# Interface edits in a nanobody against an archaeal DtxR-type protein

The target is an HTH dtxR-type domain-containing protein from Archaea.

Target sequence: MRKAKDYLLTIYTLQRKYKVARVRDVANYLGLTKAAVTITVKGLVRRGLVKHERYSYIELTPQGESLAVPLYTSAQRLAAIFRELGMSSAIARSTAEYIVVSAPGNVLSQFLTALEAFKKGG

Starting nanobody, numbered sequentially: EVQLVESGGGLVQTGGSLRLSCTASGSITDLLFVGWYRQVPGTQYELVAGILGPDTTDYEDSVKGRFTISRDNAKNTLYLQMNSLKPEDTGMYYCAGADLEAVTGSWGQGTQVTVSS

Backbone model:
Amino acid sequence: MRKAKDYLLTIYTLQRKYKVARVRDVANYLGLTKAAVTITVKGLVRRGLVKHERYSYIELTPQGESLAVPLYTSAQRLAAIFRELGMSSAIARSTAEYIVVSAPGNVLSQFLTALEAFKKGG
Amino acid sequence: EVQLVESGGGLVQTGGSLRLSCTASGSITDLLFVGWYRQVPGTQYELVAGILGPDTTDYEDSVKGRFTISRDNAKNTLYLQMNSLKPEDTGMYYCAGADLEAVTGSWGQGTQVTVSS
């Protein structure tokens, strides 16, 4: 569950930044070996969330994208709030990503809503 | 699992309006995220508007102020009101939803929106 969300978020993030997501890039981003990434990506292929052929980049399917986009947008919003609170960009990003992939979805939604309301009211 | 069916697309002139509807076969509240994506063939899908949880909305910059996403939980329906349409809004519009707990996604078949000069 959390591992799948972490990978989907990372693949989408890499695609936005570099247009493509390769096994090597995912491994570097997550601090994992290419072998570990390949095993997890095969699982995501079986679940219909990504497509990946050998020696090629990883592509999100429509189903995979529908999961990755809300994770990405939530992480971007949360990281921006953390930077406004004084966190460095690197720590803001990694902390935001951790929360987004770890929190139950309705908890995440309410957390973001509360933080946005606090920022406006404060 | 949850089936999503879009409707309301069509041909409209610049400056016109359309309202897209998306009906879910299961409870739409089981989808923690629901949204509208669009695609011009040969390009990446683009999130146009989304609702995360009960009321957190997000819009692509180019549609802010012109498009409004809403949801009617009693009718199991998601809407996209599109006003002040431009030719660049032309594309296939897809209703999509995500259950982030189960890590499952749903994606409709799409409805064509064509905005003529």
């Amino acid at each position: 569950m959390r591992k799948a969300k972490d990978y989907l978020l990372t693949i989408y993030t890499l695609q936005r930044k570099y247009k493509v997501a390769r096994v090597r890039d995912v491994a570097n981003y997550l601090g994992l070996t290419k072998a570990a990434v390949t095993i997890t990506v095969k699982g995501l292929v079986r679940r219909g969330l990504v497509k990946h052929e050998r020696y090629s980049y990883i592509e999100l399917t429509p189903q995979g994208e529908s999961l990755a986009v809300p994770l990405y947008t939530s992480a971007q919003r949360l990281a921006a709030i953390f930077r406004e609170l004084g966190m460095s960009s690197a720590i803001a990003r990694s902390t935001a990503e951790y929360i987004v992939v770890s929190a139950p979805g309705n908890v995440l939604s309410q957390f973001l809503t509360a933080l946005e309301a606090f920022k406006k009211g404060g | 699992e949850v089936q999503l069916v879009e409707s309301g697309g069509g041909l409209v002139q610049t400056g016109g309006s359309l309202r897209l509807s998306c009906t879910a076969s299961g409870s739409i509240t089981d989808l923690l995220f629901v949204g509208w994506y669009r695609q011009v063939p040969g390009t990446q899908y683009e999130l146009v508007a989304g609702i995360l949880g009960p009321d957190t909305t997000d819009y692509e910059d180019s549609v802010k102020g012109r498009f409004t996403i809403s949801r009617d939980n009693a009718k199991n329906t998601l809407y996209l009101q599109m006003n002040s349409l431009k030719p660049e809004d032309t594309g296939m519009y897809y209703c999509a939803g995500a259950d982030l707990e189960a890590v499952t996604g749903s994606w409709g078949q799409g409805t064509q929106v064509t905005v003529s000069s």

All structures and changes in binding described here are computed predictions, not measurements.

## CDR1 and CDR2 against the target helices

With F to H at position 33 in place, the binder is predicted to outbind the starting design by a wide margin. Both rings at this CDR1 position rest against target P70, so the contacts do not explain the gain, though the smaller, more polar histidine may fit its surroundings better. This variant becomes the template, the design on which further edits are made.

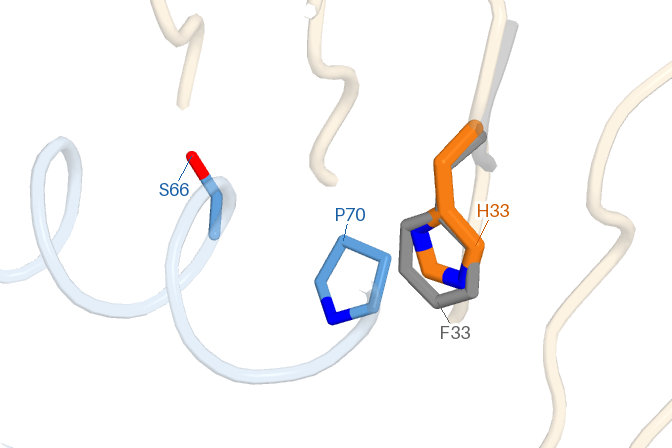
F to H at position 33 beside target S66 and P70, with the old side chain gray, the new one orange and target residues blue. Here and below, any dashes link polar atoms that lie close in one sampled model; the discussion ignores those that don't recur across predictions.

The variant combining T to I at position 56 and E to D at position 101 is a better predicted binder than the template. In CDR2, position 56 trades a hydrogen bond to target T113 for packing against target R77 and L112, which suits a nonpolar side chain. In CDR3, the shorter aspartate keeps the contact with target P104 and the hydrogen bond to the backbone of target G105. Neither edit can be credited alone, and both enter the template.

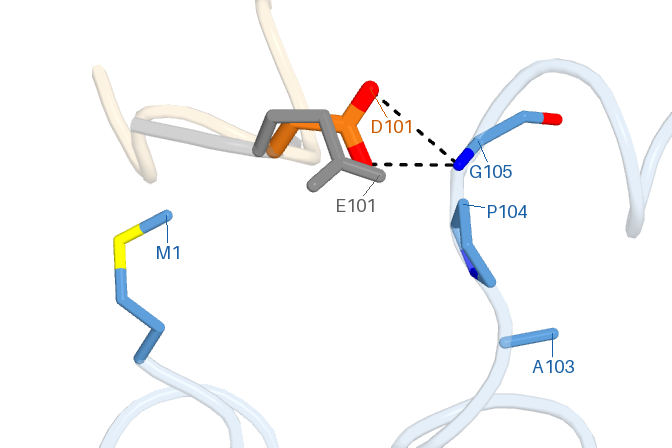
E to D at position 101, with target M1, A103, P104 and G105.

G to S at position 53 gives a predicted regression. The CDR2 glycine only grazes target S109, whereas serine hydrogen-bonds to target T113, and binder L52 and I56 gain contacts with target P70 and E116, respectively. These additions do not account for the decline. The loop may depend on the backbone freedom of glycine, which is retained.

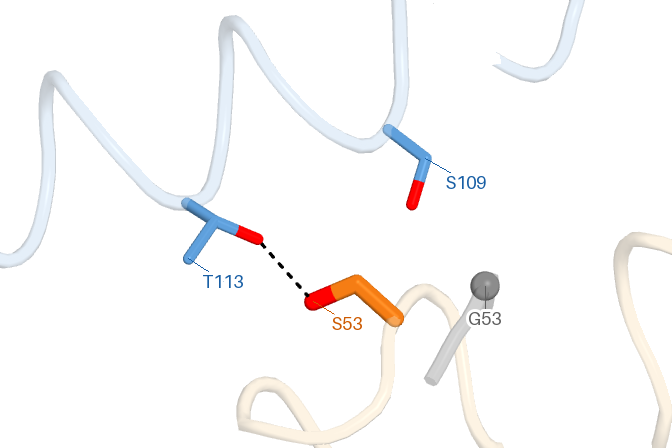
G to S at position 53, with target S109 and T113.

With L to R at position 52, the modelled binder falls far below the template. This CDR2 leucine lies against target L112. Arginine instead hydrogen-bonds to target T73 and S74 and brings its positive charge close to target R77. Repulsion and the lost nonpolar contact probably outweigh the new bonds, and leucine stays.

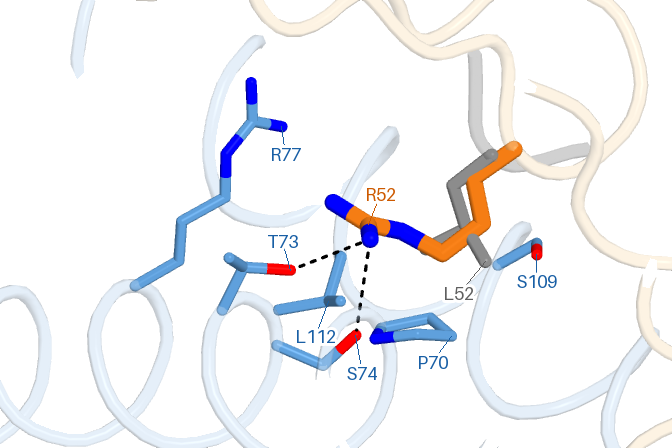
L to R at position 52, with target T73, S74, R77 and L112.

## The CDR3 loop and the surface around target P70

Pairing V to Q at position 103 with T to W at position 104 yields a far worse predicted binder. In the template's CDR3, V103 nestles among target M1, K5, R47 and L67, with its backbone hydrogen-bonded to that arginine, while binder T104 only skims target L67. The variant cannot be placed reliably on the target, so its contacts are unknown. Added polarity at 103 or bulk at either site could be responsible, and neither edit is kept.

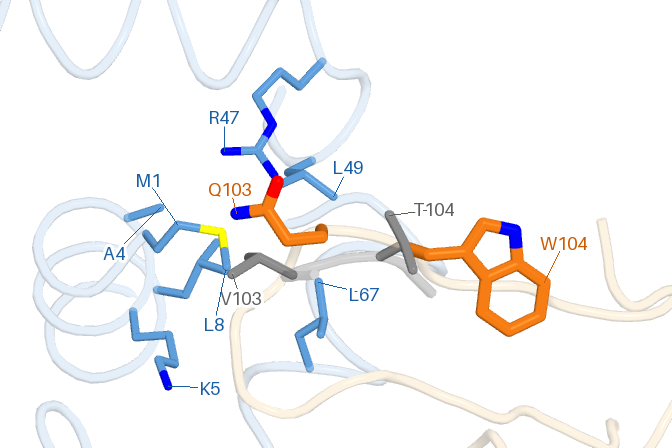
V to Q at position 103 and T to W at position 104, laid onto the template's pose near target M1, K5, R47 and L67.

H to V at position 33 together with G to R at position 53 is a computed step backward. Valine still meets target P70, arginine has as little contact with target S109 as glycine does, and binder L52 gains packing against that serine. Nothing in these contacts explains the decline or assigns it to one edit. The template is unchanged.

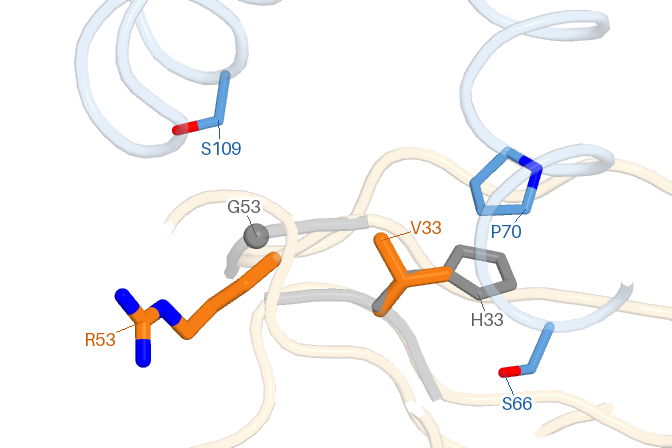
H to V at position 33 and G to R at position 53, with target S66, P70 and S109.

With H to R at position 33 and I to T at position 56, the binder is expected to underperform the template severely. The edits replace the ring against target P70 and the nonpolar group against target R77 and L112, and no dependable binding arrangement emerges. Because threonine at 56 is compatible with docking in the starting design, the long, charged arginine is the likelier cause, although it is not tested alone. Both edits are dropped.

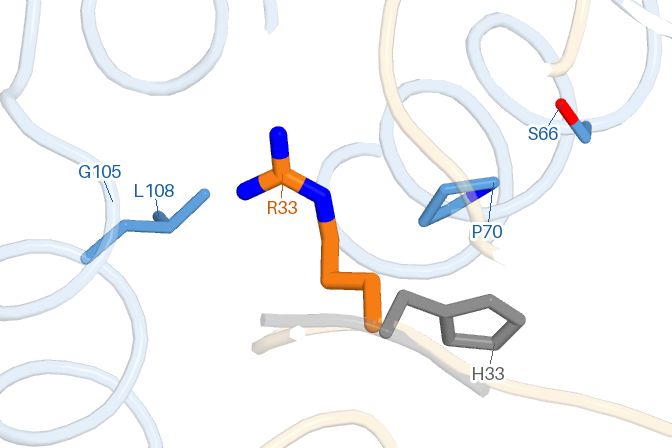
H to R at position 33, laid onto the template's pose near target S66, P70, G105 and L108.

The variant with A to W at position 102 is a much poorer predicted binder and is set aside. This CDR3 alanine hydrogen-bonds through its backbone to target R47, whereas tryptophan lies against target K5 and L71 in a shifted pose. Binder L32 moves from target G105 to L108, and binder H33 gains packing and a hydrogen bond with target T73. Meanwhile, the binder's framework residues Y45 and L47 lose target P62 and V69, suggesting that the large ring is accommodated at the expense of the wider interface.

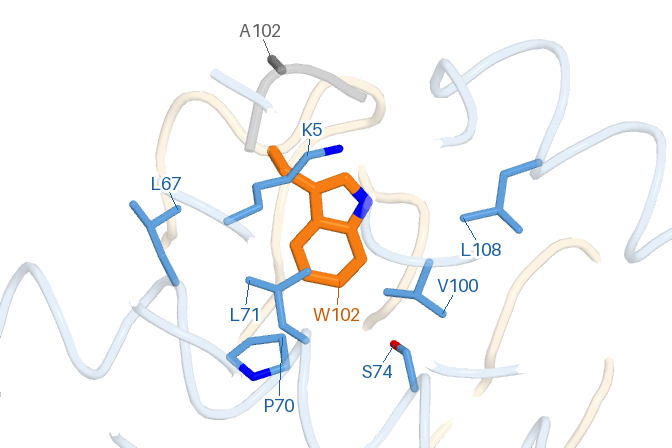
A to W at position 102 near target K5, L67 and L71, with the old binder laid onto the new pose.

V to A at position 103 plus S to P at position 106 produces a large predicted regression. No trustworthy pose is found for this CDR3 pair. Alanine probably cannot fill the space that valine occupies among target M1, K5, R47 and L67. Binder S106 only brushes target S66, but proline could distort the loop by constraining its backbone. Neither edit carries forward.

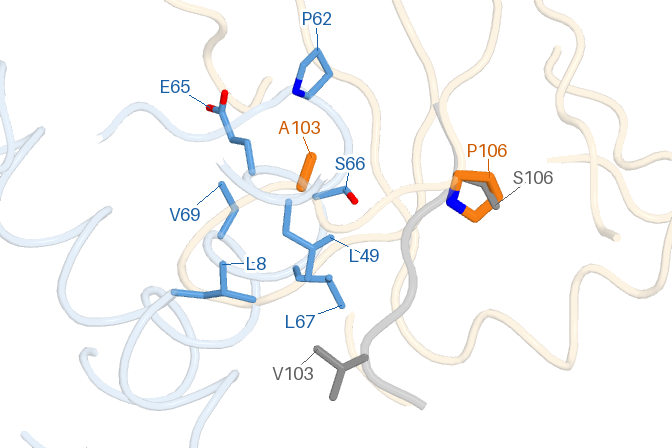
V to A at position 103 and S to P at position 106, laid onto the template's pose near target L8, L49, S66 and L67.

With H to F at position 33, restoring the original residue, predicted binding drops far below the template's. Phenylalanine still sits against target P70, but the salt bridge between binder D58 and target R77 disappears. The result agrees with the first variant and suggests that this position influences how CDR2 is seated. Histidine stays.

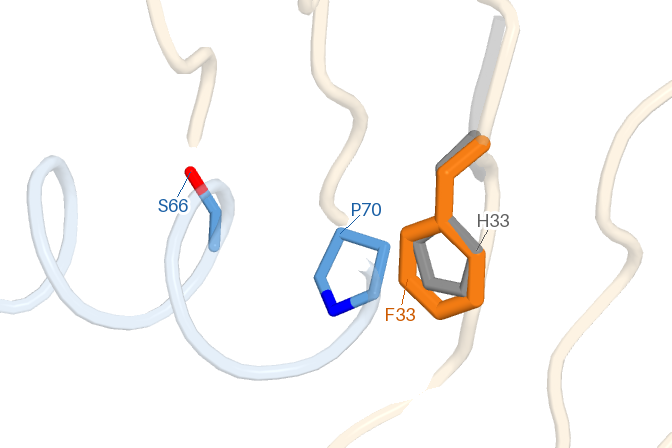
H to F at position 33, with target S66 and P70.

The variant carrying G to S at position 53 and T to Y at position 104 is computed to bind far worse. The original residues make only glancing contact with target S109 and L67, respectively, yet the variant has no reliable placement. Serine is already unfavorable alone, and the bulky tyrosine may add to the problem. Both edits are discarded.

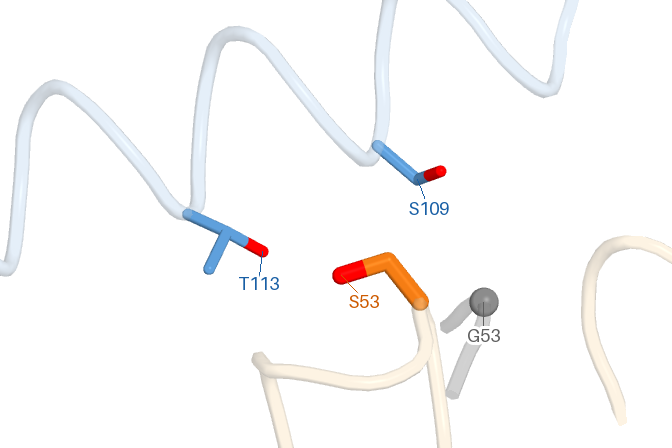
G to S at position 53, laid onto the template's pose near target S109 and T113.

## The surface spanning target R77, L112 and G105

I to Q at position 56 with D to E at position 101 brings a steep predicted decline. Glutamine replaces packing against target R77 and L112 with hydrogen bonds to target R77 and T113. Glutamate stays against target P104 but lacks the bond to target G105, although it makes that bond in the starting design. Binder T57 and D58 also lose their backbone hydrogen bond and salt bridge to target R77, and binder V103 loses target K5. The new bonds apparently fail to repay these losses, so the template stands.

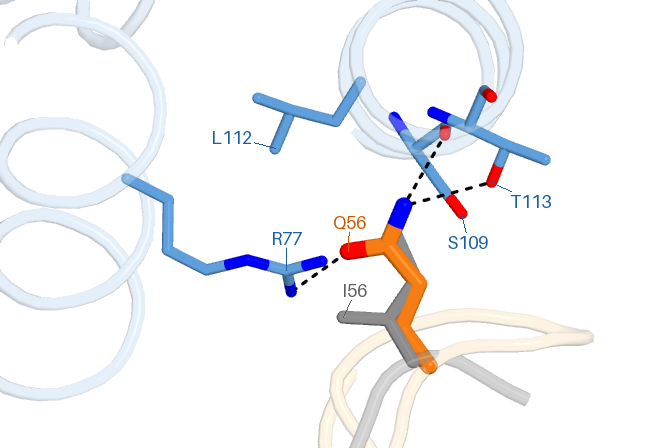
I to Q at position 56, with target R77, S109, L112 and T113.

With I to P at position 56 and L to R at position 100, the binder is predicted to trail the template badly. In the template, I56 meets target R77 and L112, while L100 in CDR3 lies against target L67 and L71 and bonds through its backbone to target K5. The variant's pose is too uncertain to interpret. Proline may bend CDR2, and arginine would bring charge to a leucine patch near a lysine. Neither is adopted.

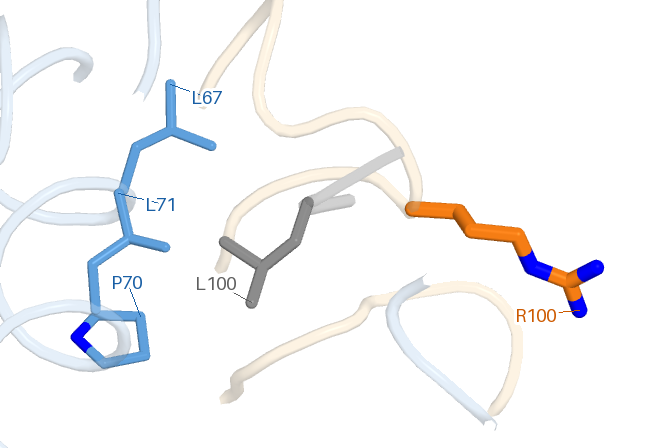
L to R at position 100, laid onto the template's pose near target L67, P70 and L71.

The variant with L to V at position 52 is a far weaker predicted binder. Leucine reaches target L112, but the shorter valine makes only marginal contact with it and with target S74. The salt bridge from binder D58 to target R77 is also lost. Nonpolar character seems insufficient without reach, and leucine remains.

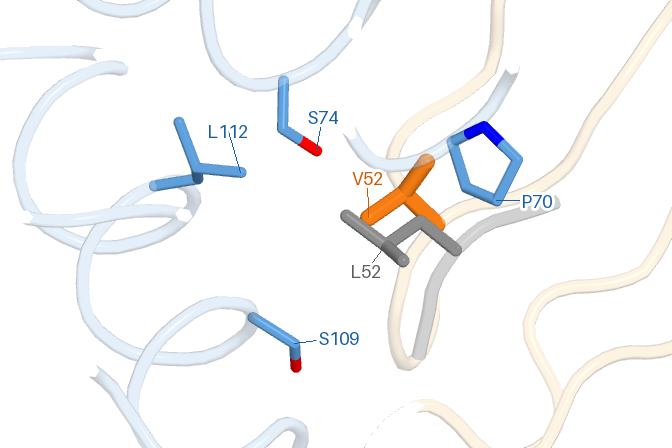
L to V at position 52, with target P70, S74, S109 and L112.

L to I at position 52 leaves predicted binding essentially unchanged. Isoleucine preserves the contact with target L112, although binder D101 loses its packing against target P104. Since isoleucine branches near the backbone as valine does, valine's deficit probably reflects size more than branching. With no clear gain, the template keeps leucine.

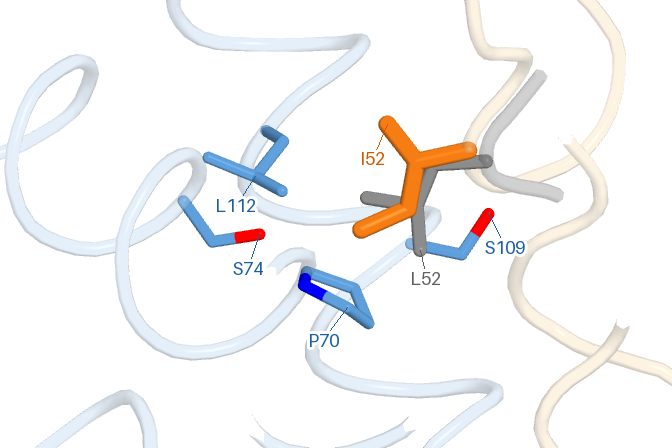
L to I at position 52, with target P70, S74, S109 and L112.

With L to H at position 32 and D to T at position 58, the binder is predicted to outbind the template. In CDR1, histidine keeps leucine's contact with target G105 but not with S109. In CDR2, threonine gives up the salt bridge and only grazes target T73 and R77. Binder L52 and I56 both gain contact with target S109, while binder L100 loses target L67 and binder V103 loses its packing against target R47. Closer seating of CDR2 may offset the losses, but the contacts give no clear explanation and neither edit is isolated. Both join the template.

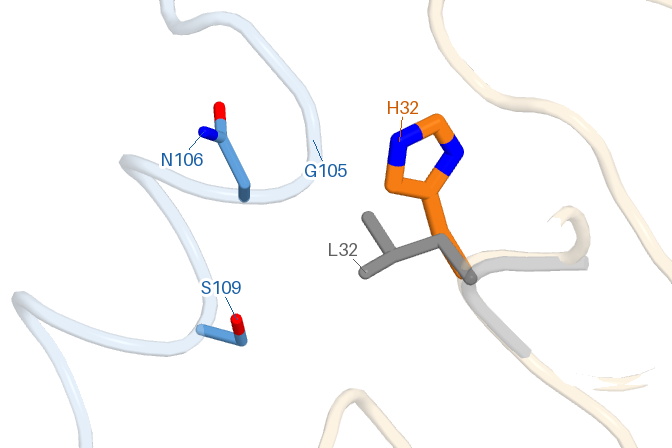
L to H at position 32, with target G105, N106 and S109.

The variant with D to T at position 55 is about as good a predicted binder as the new template. Either residue at this CDR2 position scarcely reaches target T113, so the charge seems to matter little. Binder I56 loses contact with target R77 at no evident cost. The edit is not carried forward.

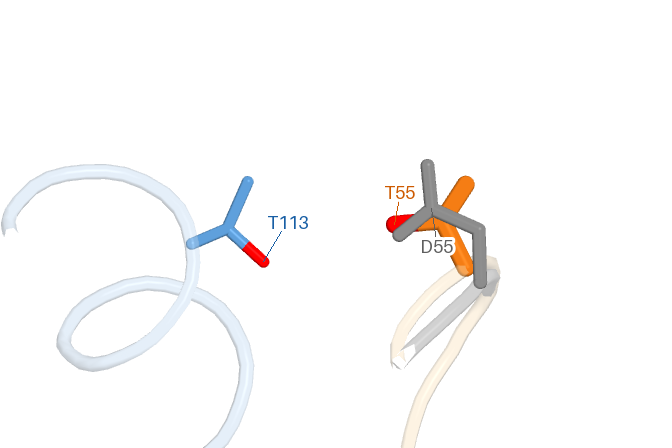
D to T at position 55, with target T113.

H to F at position 33 combined with I to N at position 56 gives no clear change in computed binding. Phenylalanine remains against target P70, and asparagine exchanges packing against target R77, S109 and L112 for hydrogen bonds to target R77, T113 and E116. Binder Y45 gains contact with target E65, and the backbone of binder G97 bonds to target S66, while binder T57 loses its bond to target R77. Asparagine may compensate for phenylalanine, or phenylalanine may cost less now that position 58 has no salt bridge to lose. The template is retained.

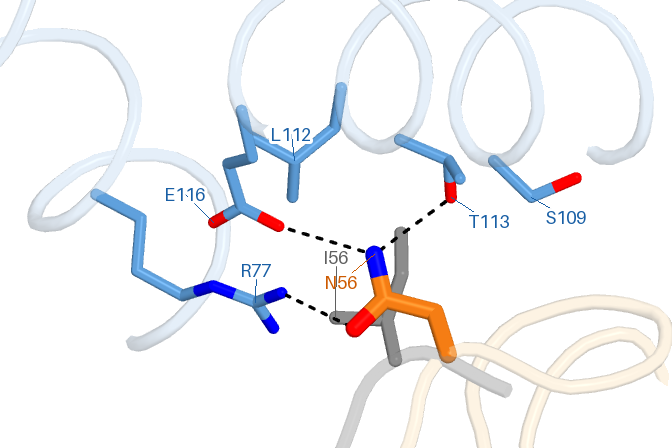
I to N at position 56, with target R77, S109, L112, T113 and E116.

With D to F at position 101, the binder is expected to fall well short of the template, a large loss. The ring lies against target P104 and G105 but cannot reproduce aspartate's hydrogen bond to the target backbone. Binder L100 leaves target L71 for G105, and binder T58 gains contact with target T73. The missing bond and displaced leucine plausibly explain the result, and aspartate stays.

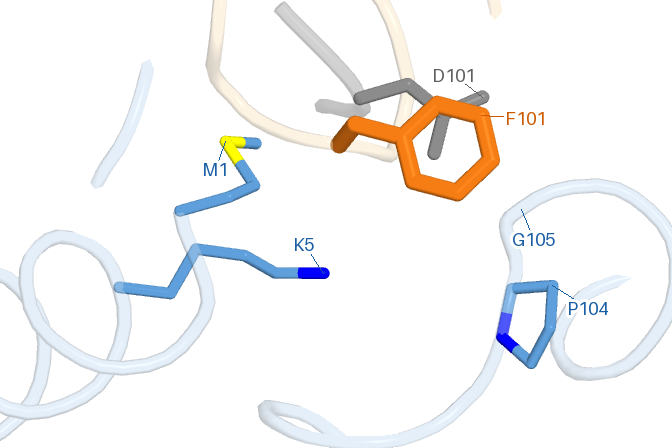
D to F at position 101, with target M1, K5, P104 and G105.

## The whole interface

The best design carries L to H at position 32, F to H at position 33, T to I at position 56, D to T at position 58 and E to D at position 101. It is predicted to bind far better than the starting nanobody, and its interface is modelled with confidence.

Final sequence: EVQLVESGGGLVQTGGSLRLSCTASGSITDLHHVGWYRQVPGTQYELVAGILGPDITTYEDSVKGRFTISRDNAKNTLYLQMNSLKPEDTGMYYCAGADLDAVTGSWGQGTQVTVSS

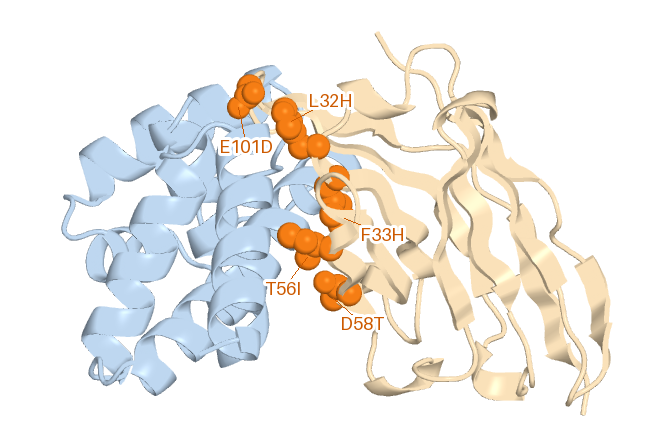
The final complex, with the target pale blue, the binder pale orange and side chains that differ from the start as orange spheres.

In CDR1, the predictions favor histidine at position 33 against target P70, the only gain traced to a single edit. Histidine at 32, beside target G105, is favored jointly with threonine at 58. In CDR2, they favor leucine or isoleucine at 52, glycine at 53 and isoleucine at 56, facing the patch formed by target R77, S109 and L112. Asparagine at 56 is tolerated in the one combination tested.

In CDR3, the favored design keeps L100 against target L71, D101 bonded to the backbone of target G105, a small A102, and V103 among target M1, K5 and L67. The loop's backbone bonds to target K5 and R47. Binder framework residues Y37, Y45, L47 and W107 cover target P62, S66 and V69, although no variant tests them.

The predictions disfavor a shorter or positively charged side chain at 52, serine at 53, and aromatic bulk at 101 or 102. Paired edits that replace binder L100, V103 or T104 also fare poorly. Extra hydrogen bonds are an unreliable guide on this target, particularly when they displace nonpolar packing.